Side-Chain Preferences of a Minibinder Against a Pentapeptide Repeat-Containing Protein

A phenylalanine on a helix is the most distinctive residue of this site on the pentapeptide repeat-containing protein of Rotaria magnacalcarata. Aliphatic and charged side chains accompany it, and neighbouring loops complete the surface presented to a three-helix minibinder of 64 residues. Nothing here has been assayed: all structures and effects on binding are computed.

Target sequence: MRFPDYFFGVISIDQILVIRTKTLSTVRQLEIERKREIILFLYENELIQNNKYPIEELVALDNGDLTGIEFKHSMTFTCELKNLYLASILASNIIFNDCQLRNADLNGTSMVQATFNDCIMSSGNFMNSDLTDASFNENNMRNIKFAGATLTRARIRNSILENVDFTNADLIDSNVNIDQLMSSIGEKANIFINTRFPNSSFSAINRSQLILDGSAEEMV

Starting binder sequence: MISEEDKEEFFELMDKITELNKEAKGNEENKKKLEEYMKKLFDFFSEKGITTMETLGEFLNQIL

Predicted starting complex, target first:
């Protein structure tokens, strides 16, 4: 097997000052930036995009450590990451700013304290991910799969949550407004099956549905 | 297992490729250099036995 056809959308390295100091923070920042460039290189060469090739033909980066990497739209980088496939990675403190992440697949990923700002992340797959202390600000989060995700203390602000799957998700101490999300109907309806709510209660799907459906007779 | 020398050689190739890609637009000399360094990258992979998506993933998991 050989690598897919390219050409390059070869990785843009931000202007890293190559003056090496002995400080640990300078060495760590260079390492983070080089890792980001590897990810961008793989993406641009279609090695981690789940739209053209079956998953088994993509590069597997399981347990890759992407801690602290920032993907940000700038004058030299447009942050187009549609169909990104980065399942089962270590991505604590990862940051996406002003990125296109539609259909991104980050299932099974550790994203403790991750930040998503101003992103289009609709139809994203975050199943079984650890999103403890994650921050989601001003995002399009339509059709996201959070099944089995840990969203403990997550903060979701000014974001669109329609047709989201929270099956088996843990929302303890998050700011998610359950009453608002449960009022959505039809194609916008969110799924709450065995979901731990922000107040430590669990989704009493049958009990809540029974009450809403006028089944109060069962409550005698 | 990759050595630290192999790791640095890989990064130096990637750094060069990125630099040349920025400079290649509208410049045929830099475009040819970019092709030369892409070949060097593939030769590096081939010399290390990195010839499949599985072996590329194994290599990158030692980098990341």
């Amino acid at each position: 097997m050989r690598f897919p056809d390219y050409f390059f959308g070869v990785i843009s390295i931000d202007q890293i000052l190559v003056i090496r100091t002995k400080t640990l923070s300078t060495v760590r920042q260079l390492e983070i930036e080089r890792k980001r460039e590897i990810i961008l290189f793989l993406y641009e060469n279609e090695l981690i995009q789940n739209n053209k090739y079956p998953i088994e033909e993509l590069v597997a980066l399981d347990n890759g450590d992407l801690t602290g990497i920032e993907f940000k739209h700038s004058m030299t980088f447009t942050c187009e990451l549609k169909n990104l496939y980065l399942a089962s990675i270590l991505a604590s403190n990862i940051i996406f700013n002003d990125c296109q992440l539609r259909n991104a697949d980050l299932n099974g990923t550790s994203m403790v304290q991750a930040t998503f700002n101003d992103c289009i992340m609709s139809s994203g797959n975050f199943m079984n991910s650890d999103l403890t202390d994650a921050s989601f600000n001003e995002n399009n989060m339509r059709n996201i799969k959070f099944a089995g995700a840990t969203l403990t203390r997550a903060r979701i602000r000014n974001s669109i949550l329609e047709n989201v799957d929270f099956t088996n998700a843990d929302l303890i101490d998050s700011n998610v407004n359950i009453d608002q999300l449960m009022s959505s109907i039809g194609e916008k309806a969110n799924i709450f099956i065995n979901t731990r709510f922000p107040n430590s209660s669990f989704s009493a799907i049958n009990r809540s549905q029974l009450i809403l459906d006028g089944s109060a007779e069962e409550m005698v | 297992m990759i050595s630290e020398e192999d790791k640095e050689e890989f990064f130096e190739l990637m750094d060069k490729i990125t630099e040349l890609n920025k400079e290649a637009k509208g410049n045929e000399e830099n475009k040819k250099k970019l092709e030369e360094y892409m070949k060097k990258l593939f030769d590096f992979f081939s010399e290390k036995g990195i010839t499949t998506m599985e072996t590329l993933g194994e290599f990158l998991n030692q980098i990341l």

Each design is made from, and compared with, the best one so far, called the working design.

Design 1. Gly57Trp moves predicted binding downward. The glycine, in binder helix 3, only grazes target Val59 and Ala60, and with tryptophan the binder cannot be placed reliably. A bulky ring probably lacks room so close to the target loop.

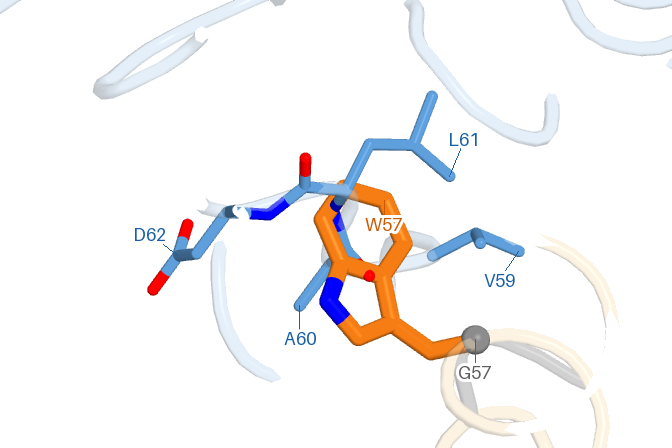
Gly57Trp is laid onto the earlier pose near target Val59, Ala60, Leu61 and Asp62, with the old side chain gray, the new one orange and target residues blue. These views use one predicted model apiece and draw its polar contacts as dashes; some don't hold up in repeat predictions, and the text doesn't count them.

Design 2. Introduced into this binder, Glu8Asn is a neutral change for predicted binding. The helix 1 glutamate forms a salt bridge with target Arg34, whereas asparagine finds no lasting partner. The pose shifts, and binder Phe11 loses target Ile38. The bridge seems dispensable, perhaps because binder Asp15 also pairs with that arginine. The edit is not kept.

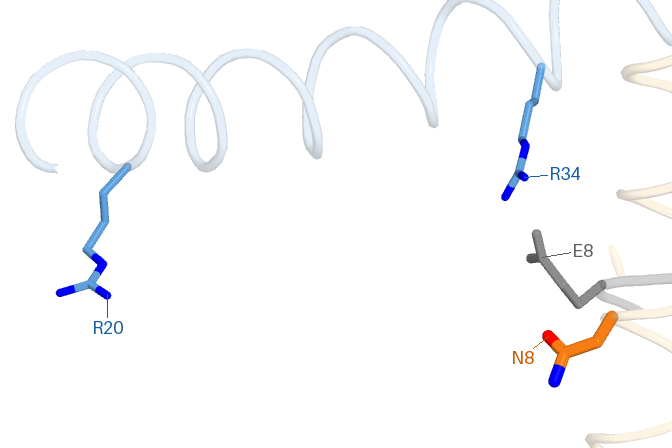
Glu8Asn is shown with target Arg20 and Arg34.

Design 3. The Phe11Asp + Thr18Val change hurts modelled binding. In helix 1, Phe11 lies against target Arg34 and Ile38, and Thr18 against target Ile13; the variant has no dependable pose. Placing a carboxylate against a hydrophobic side chain is plausibly costly, although the two edits are not separated.

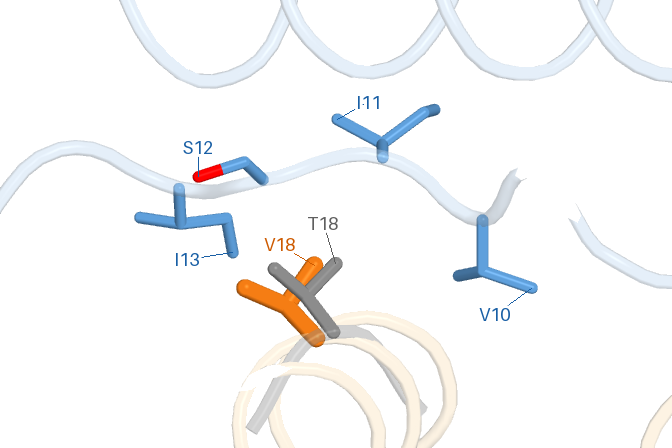
Thr18Val is laid onto the earlier pose beside target Val10, Ile11, Ser12 and Ile13.

Design 4. With Thr18Lys, affinity for the target is expected to decrease. Threonine rests on target Ile13, but the lysine variant's placement is uncertain. A long, charged side chain may suit this nonpolar contact less well than a compact, branched one. The starting sequence remains the working design.

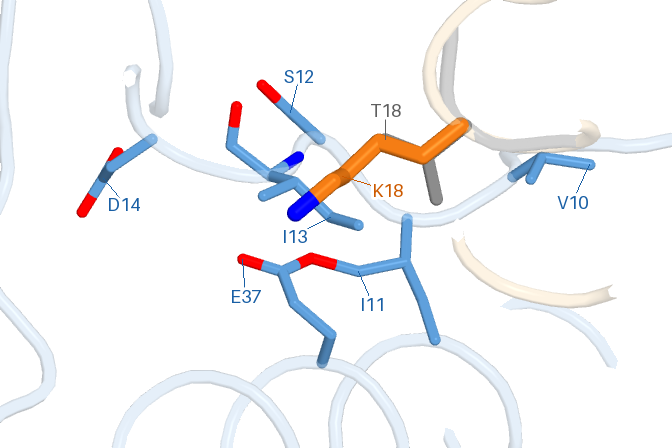
Thr18Lys is laid onto the earlier pose near target Val10, Ile13, Asp14 and Glu37.

Design 5. The Met14Phe + Thr18Val + Met53Arg variant gains greatly in predicted affinity and becomes the working design. In helix 1, Met14 meets only target Phe41, whereas Phe14 spans target Glu37, Ile38 and Phe41. As the pose shifts, binder residue 18 exchanges target Ile13 for Glu37, and binder Leu60 reaches target Ile38. In helix 3, Met53 touches target Phe3 and Leu47, while Arg53 lies along target Leu47 and Val59 and hydrogen-bonds to the backbone of target Glu57. The ring plausibly covers the target helix better, and arginine offers both a nonpolar stem and a polar tip, but no single edit can take the credit.

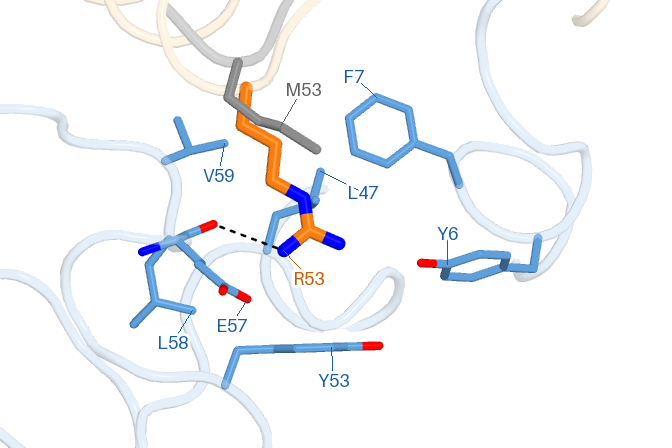
Met53Arg is shown with target residues including Leu47, Tyr53, Glu57 and Val59.

Design 6. Asp15Met + Gly57Glu sends predicted binding sharply downward. In helix 1, methionine replaces the salt bridge to target Arg34 with packing against that residue and target Glu37. The new glutamate presses on target Val59 and Ala60 and hydrogen-bonds to the latter's backbone. The shifted pose adds contacts, including a bridge from binder Glu8 to target Arg34, but binder Phe10, Met38 and Arg53 lose target Ile38, Phe41 and Leu47, respectively. Either removing the aspartate or crowding the loop could be responsible.

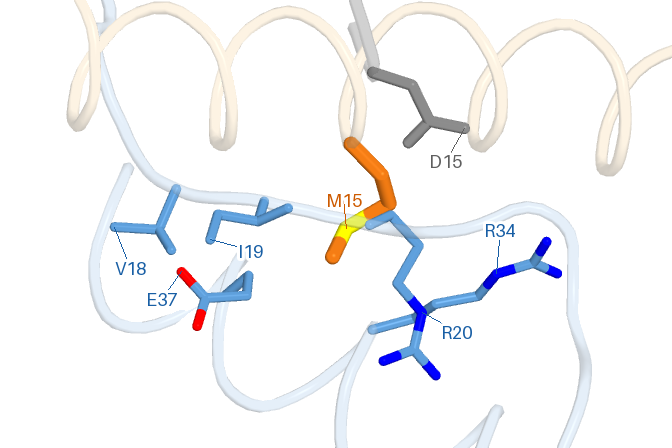
Asp15Met is shown with target residues including Arg20, Arg34 and Glu37.

Design 7. Introduced together, Phe10Tyr + Phe14Lys + Leu34Ile are a large setback for computed binding. Both helix 1 phenylalanines contact target Ile38, and Phe14 also covers target Glu37 and Phe41, while Leu34 in binder helix 2 has no regular target partner. The variant yields no trustworthy pose. Burying a charge at binder position 14 is a likely cause, though not an isolated one.

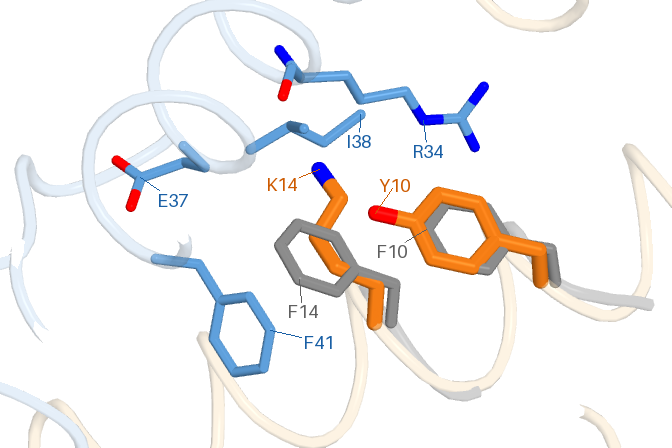
Phe14Lys + Phe10Tyr are laid onto the earlier pose with target Arg34, Glu37, Ile38 and Phe41.

Design 8. The Phe11Leu change hurts predicted binding. Phenylalanine reaches both Arg34 and Ile38, a turn apart on the target helix; leucine, in a shifted pose, retains only the arginine. The broad ring may fit this surface better than leucine does.

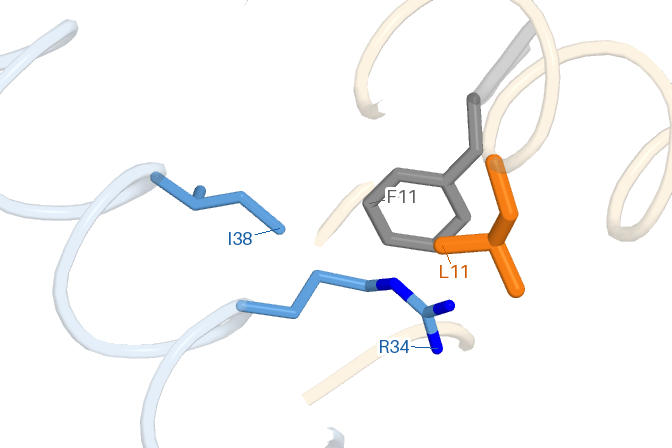
Phe11Leu is shown with target Arg34 and Ile38.

Design 9. With Phe11Val + Lys22Tyr, affinity is expected to stay about level. Valine keeps target Arg34 and loses Ile38, and position 22 in binder helix 1 makes no persistent contact before or after. As the pose shifts, binder Phe14 gains target Arg34 and binder Leu60 loses target Leu61. Losing target Ile38 therefore cannot by itself explain design 8; repacking or the tyrosine may compensate here. Neither edit is kept.

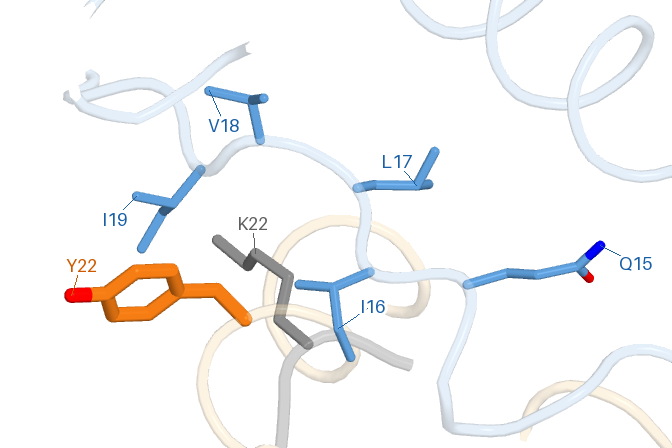
Lys22Tyr is shown with the target stretch from Gln15 to Ile19.

Design 10. The Asn30Ala + Thr51Ile + Arg53Lys variant roughly keeps its predicted affinity. Position 30 in binder helix 2 stays out of contact, and loop residue 51 gives up only a glancing touch on target Phe3. Lysine reproduces arginine's packing against target Leu47 and Val59 and its hydrogen bond to the backbone of target Glu57, suggesting that either long, basic side chain serves. The working design is unchanged.

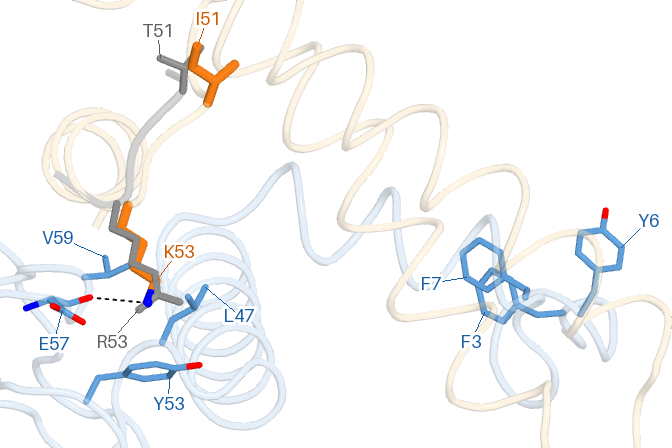
Arg53Lys + Thr51Ile are shown with target residues including Phe3, Leu47, Glu57 and Val59.

Design 11. Asn61Leu moves predicted binding upward and is carried forward. The helix 3 asparagine touches target Leu61 and hydrogen-bonds to the backbone of target Ala60 and Asp62. Leucine keeps only the packing, and binder Leu60 loses its contact with target Leu61. The contacts alone do not explain the gain, although a larger nonpolar surface may be worth more than hydrogen bonds that water can also supply.

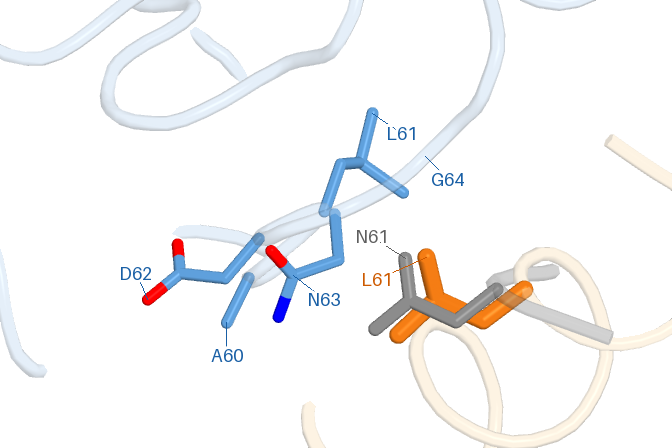
Asn61Leu is shown with the target loop from Ala60 to Gly64.

Design 12. Introduced into this binder, Leu56Met is a setback for modelled binding. The helix 3 leucine lightly brushes target Leu42, Leu47 and Val59, whereas methionine settles on Val59. The pose shifts, bringing binder Arg53 onto target Leu58 and binder Leu60 onto target Leu61. These added contacts leave the decline unexplained; methionine's greater flexibility may carry a cost.

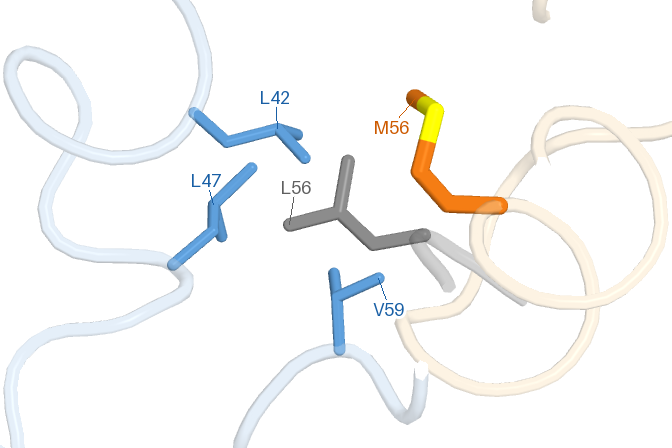
Leu56Met is shown with target Leu42, Leu47 and Val59.

Design 13. The Phe11Leu + Arg53Ala + Leu61Ser change hurts predicted binding. Binder positions 10 and 11 both lose target Ile38. Alanine touches target Leu58 and Val59 but forfeits arginine's contacts with target Leu47 and Glu57. Serine trades packing against target Leu61 for hydrogen bonds to the backbone there and at target Asp62. Since Phe11Leu is unfavorable alone in design 8, the cost of the other edits is uncertain.

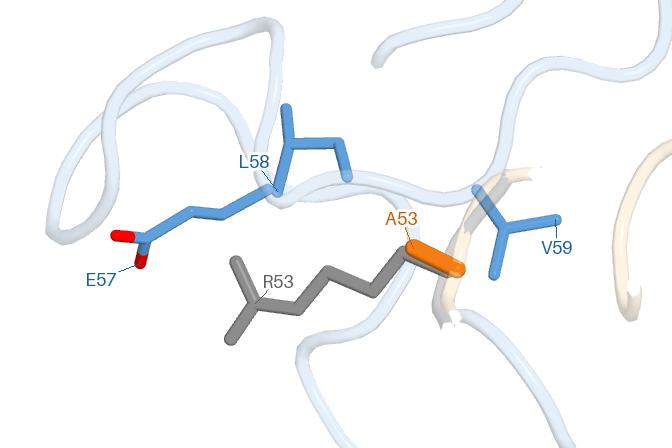
Arg53Ala is shown with target Glu57, Leu58 and Val59, with the old binder laid onto the new pose.

Design 14. With Met38Leu + Leu56Arg, affinity is expected to fall steeply. Met38 in binder helix 2 lies against target Phe41, and binder Leu56 borders target Leu42, Leu47 and Val59. No reliable arrangement emerges for the variant. Arginine would bring a charge among aliphatic side chains, though replacing the methionine may also matter.

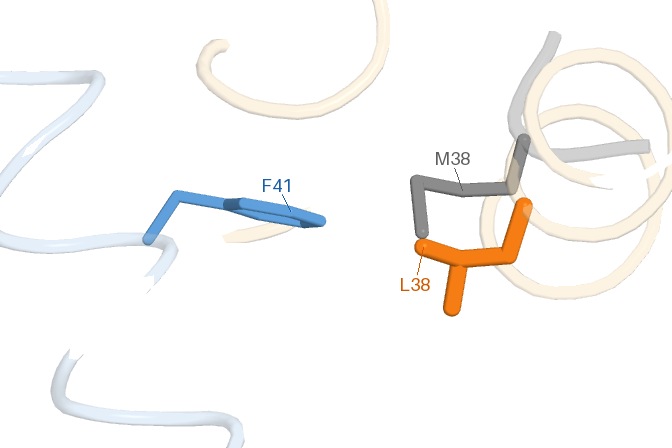
Met38Leu is shown with target Phe41.

Design 15. The Asn21Lys + Leu61Arg variant gains predicted affinity and becomes the working design. Asn21 in helix 1 has no stable target partner, whereas lysine forms a salt bridge with target Glu44. Arginine preserves the packing against target Leu61, extends it to target Asp62 and hydrogen-bonds to the backbone of target Ala60. In the shifted pose, binder Arg53 touches and hydrogen-bonds to target Tyr53, and binder Leu60 regains target Leu61. Both edits put positive charge near acidic residues, which plausibly helps, but their shares are unknown.

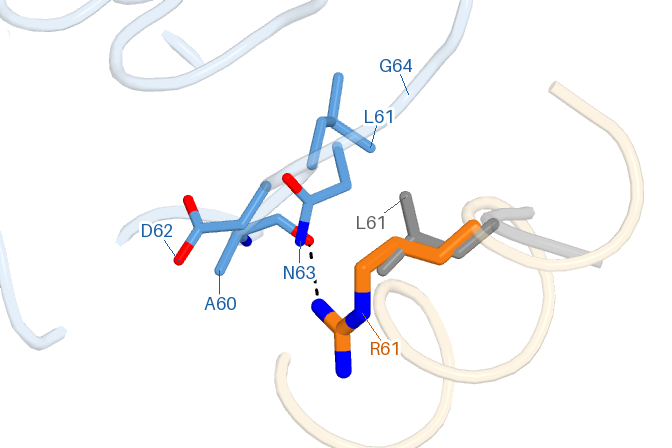
Leu61Arg is shown with the target loop from Ala60 to Gly64.

Design 16. Phe14Tyr + Arg53Ser moves computed binding far downward. The pose shifts, with tyrosine keeping the ring's contacts and adding hydrogen bonds to the backbone of target Glu37 and Ile38. Serine still bonds to the backbone of target Glu57 and touches target Val59, adding Leu58, but loses target Leu47 and Tyr53. The penalty may come from serine's short reach, from burying the tyrosine hydroxyl, or from both.

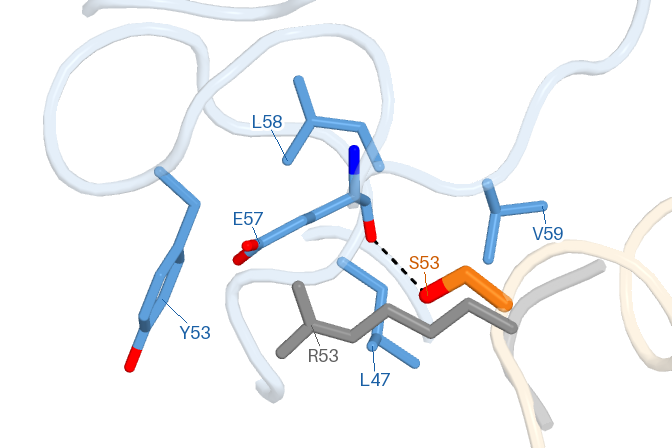
Arg53Ser is shown with target Leu47, Tyr53, Glu57, Leu58 and Val59.

Design 17. Introduced together, Phe11Arg + Arg53Met + Leu64Tyr are a severe setback for predicted binding. The binder's terminal Leu64 nestles among target Lys35, Ile38, Leu61 and Leu66, its backbone hydrogen-bonded to target Lys35 and Asp65. The variant cannot be positioned with confidence. Tyrosine may overfill this pocket, binder Arg11 may repel target Arg34 where phenylalanine lay against it, and methionine lacks the tip that bonds to target Tyr53 and Glu57.

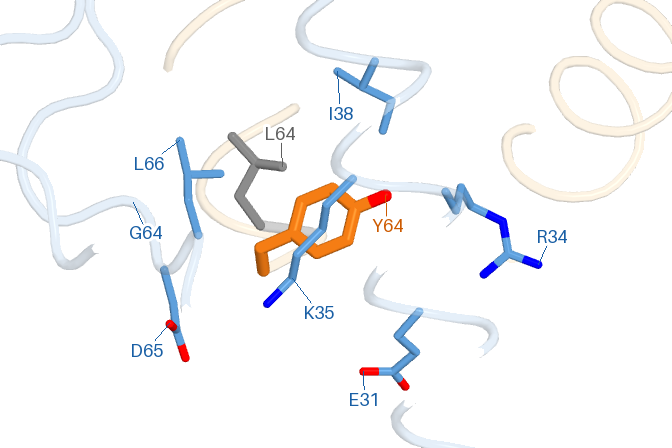
Leu64Tyr is shown with target residues including Lys35, Ile38, Asp65 and Leu66.

The best overall is design 15, which differs from the start by Met14Phe + Thr18Val + Asn21Lys + Met53Arg + Asn61Arg. It is predicted to bind far better than the start, and its interface is modelled with confidence.

Final binder sequence: MISEEDKEEFFELFDKIVELKKEAKGNEENKKKLEEYMKKLFDFFSEKGITTRETLGEFLRQIL

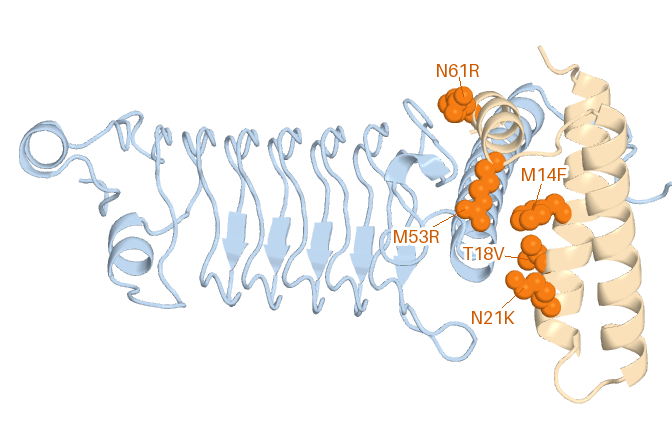
The whole final complex is shown with the target pale blue, the binder pale orange and side chains that differ from the start as orange spheres.

The predictions favor a binder that covers the hydrophobic centre around target Ile38 and Phe41 and meets its rim with complementary charges. Binder Phe10, Phe11 and Phe14 supply aromatic cover, although valine at 11 is tolerated alongside Tyr22. Binder Val18, Met38, Leu60 and Leu64 complete the nonpolar face. At the rim, binder Asp15 pairs with target Arg34 and binder Lys21 with target Glu44. Binder position 53 appears to suit a long, basic side chain that both packs and hydrogen-bonds, and position 61 suits leucine or, together with Lys21, arginine.

Single edits argue against leucine at binder position 11, lysine at 18, methionine at 56 and tryptophan at 57. Combined edits caution, less conclusively, against charge at 11, 14, 56 or 57, tyrosine at 14 or 64, a short side chain at 53 and loss of the acid at 15. Overall, the predictions favor adding polar contacts at the rim while leaving the hydrophobic centre well covered.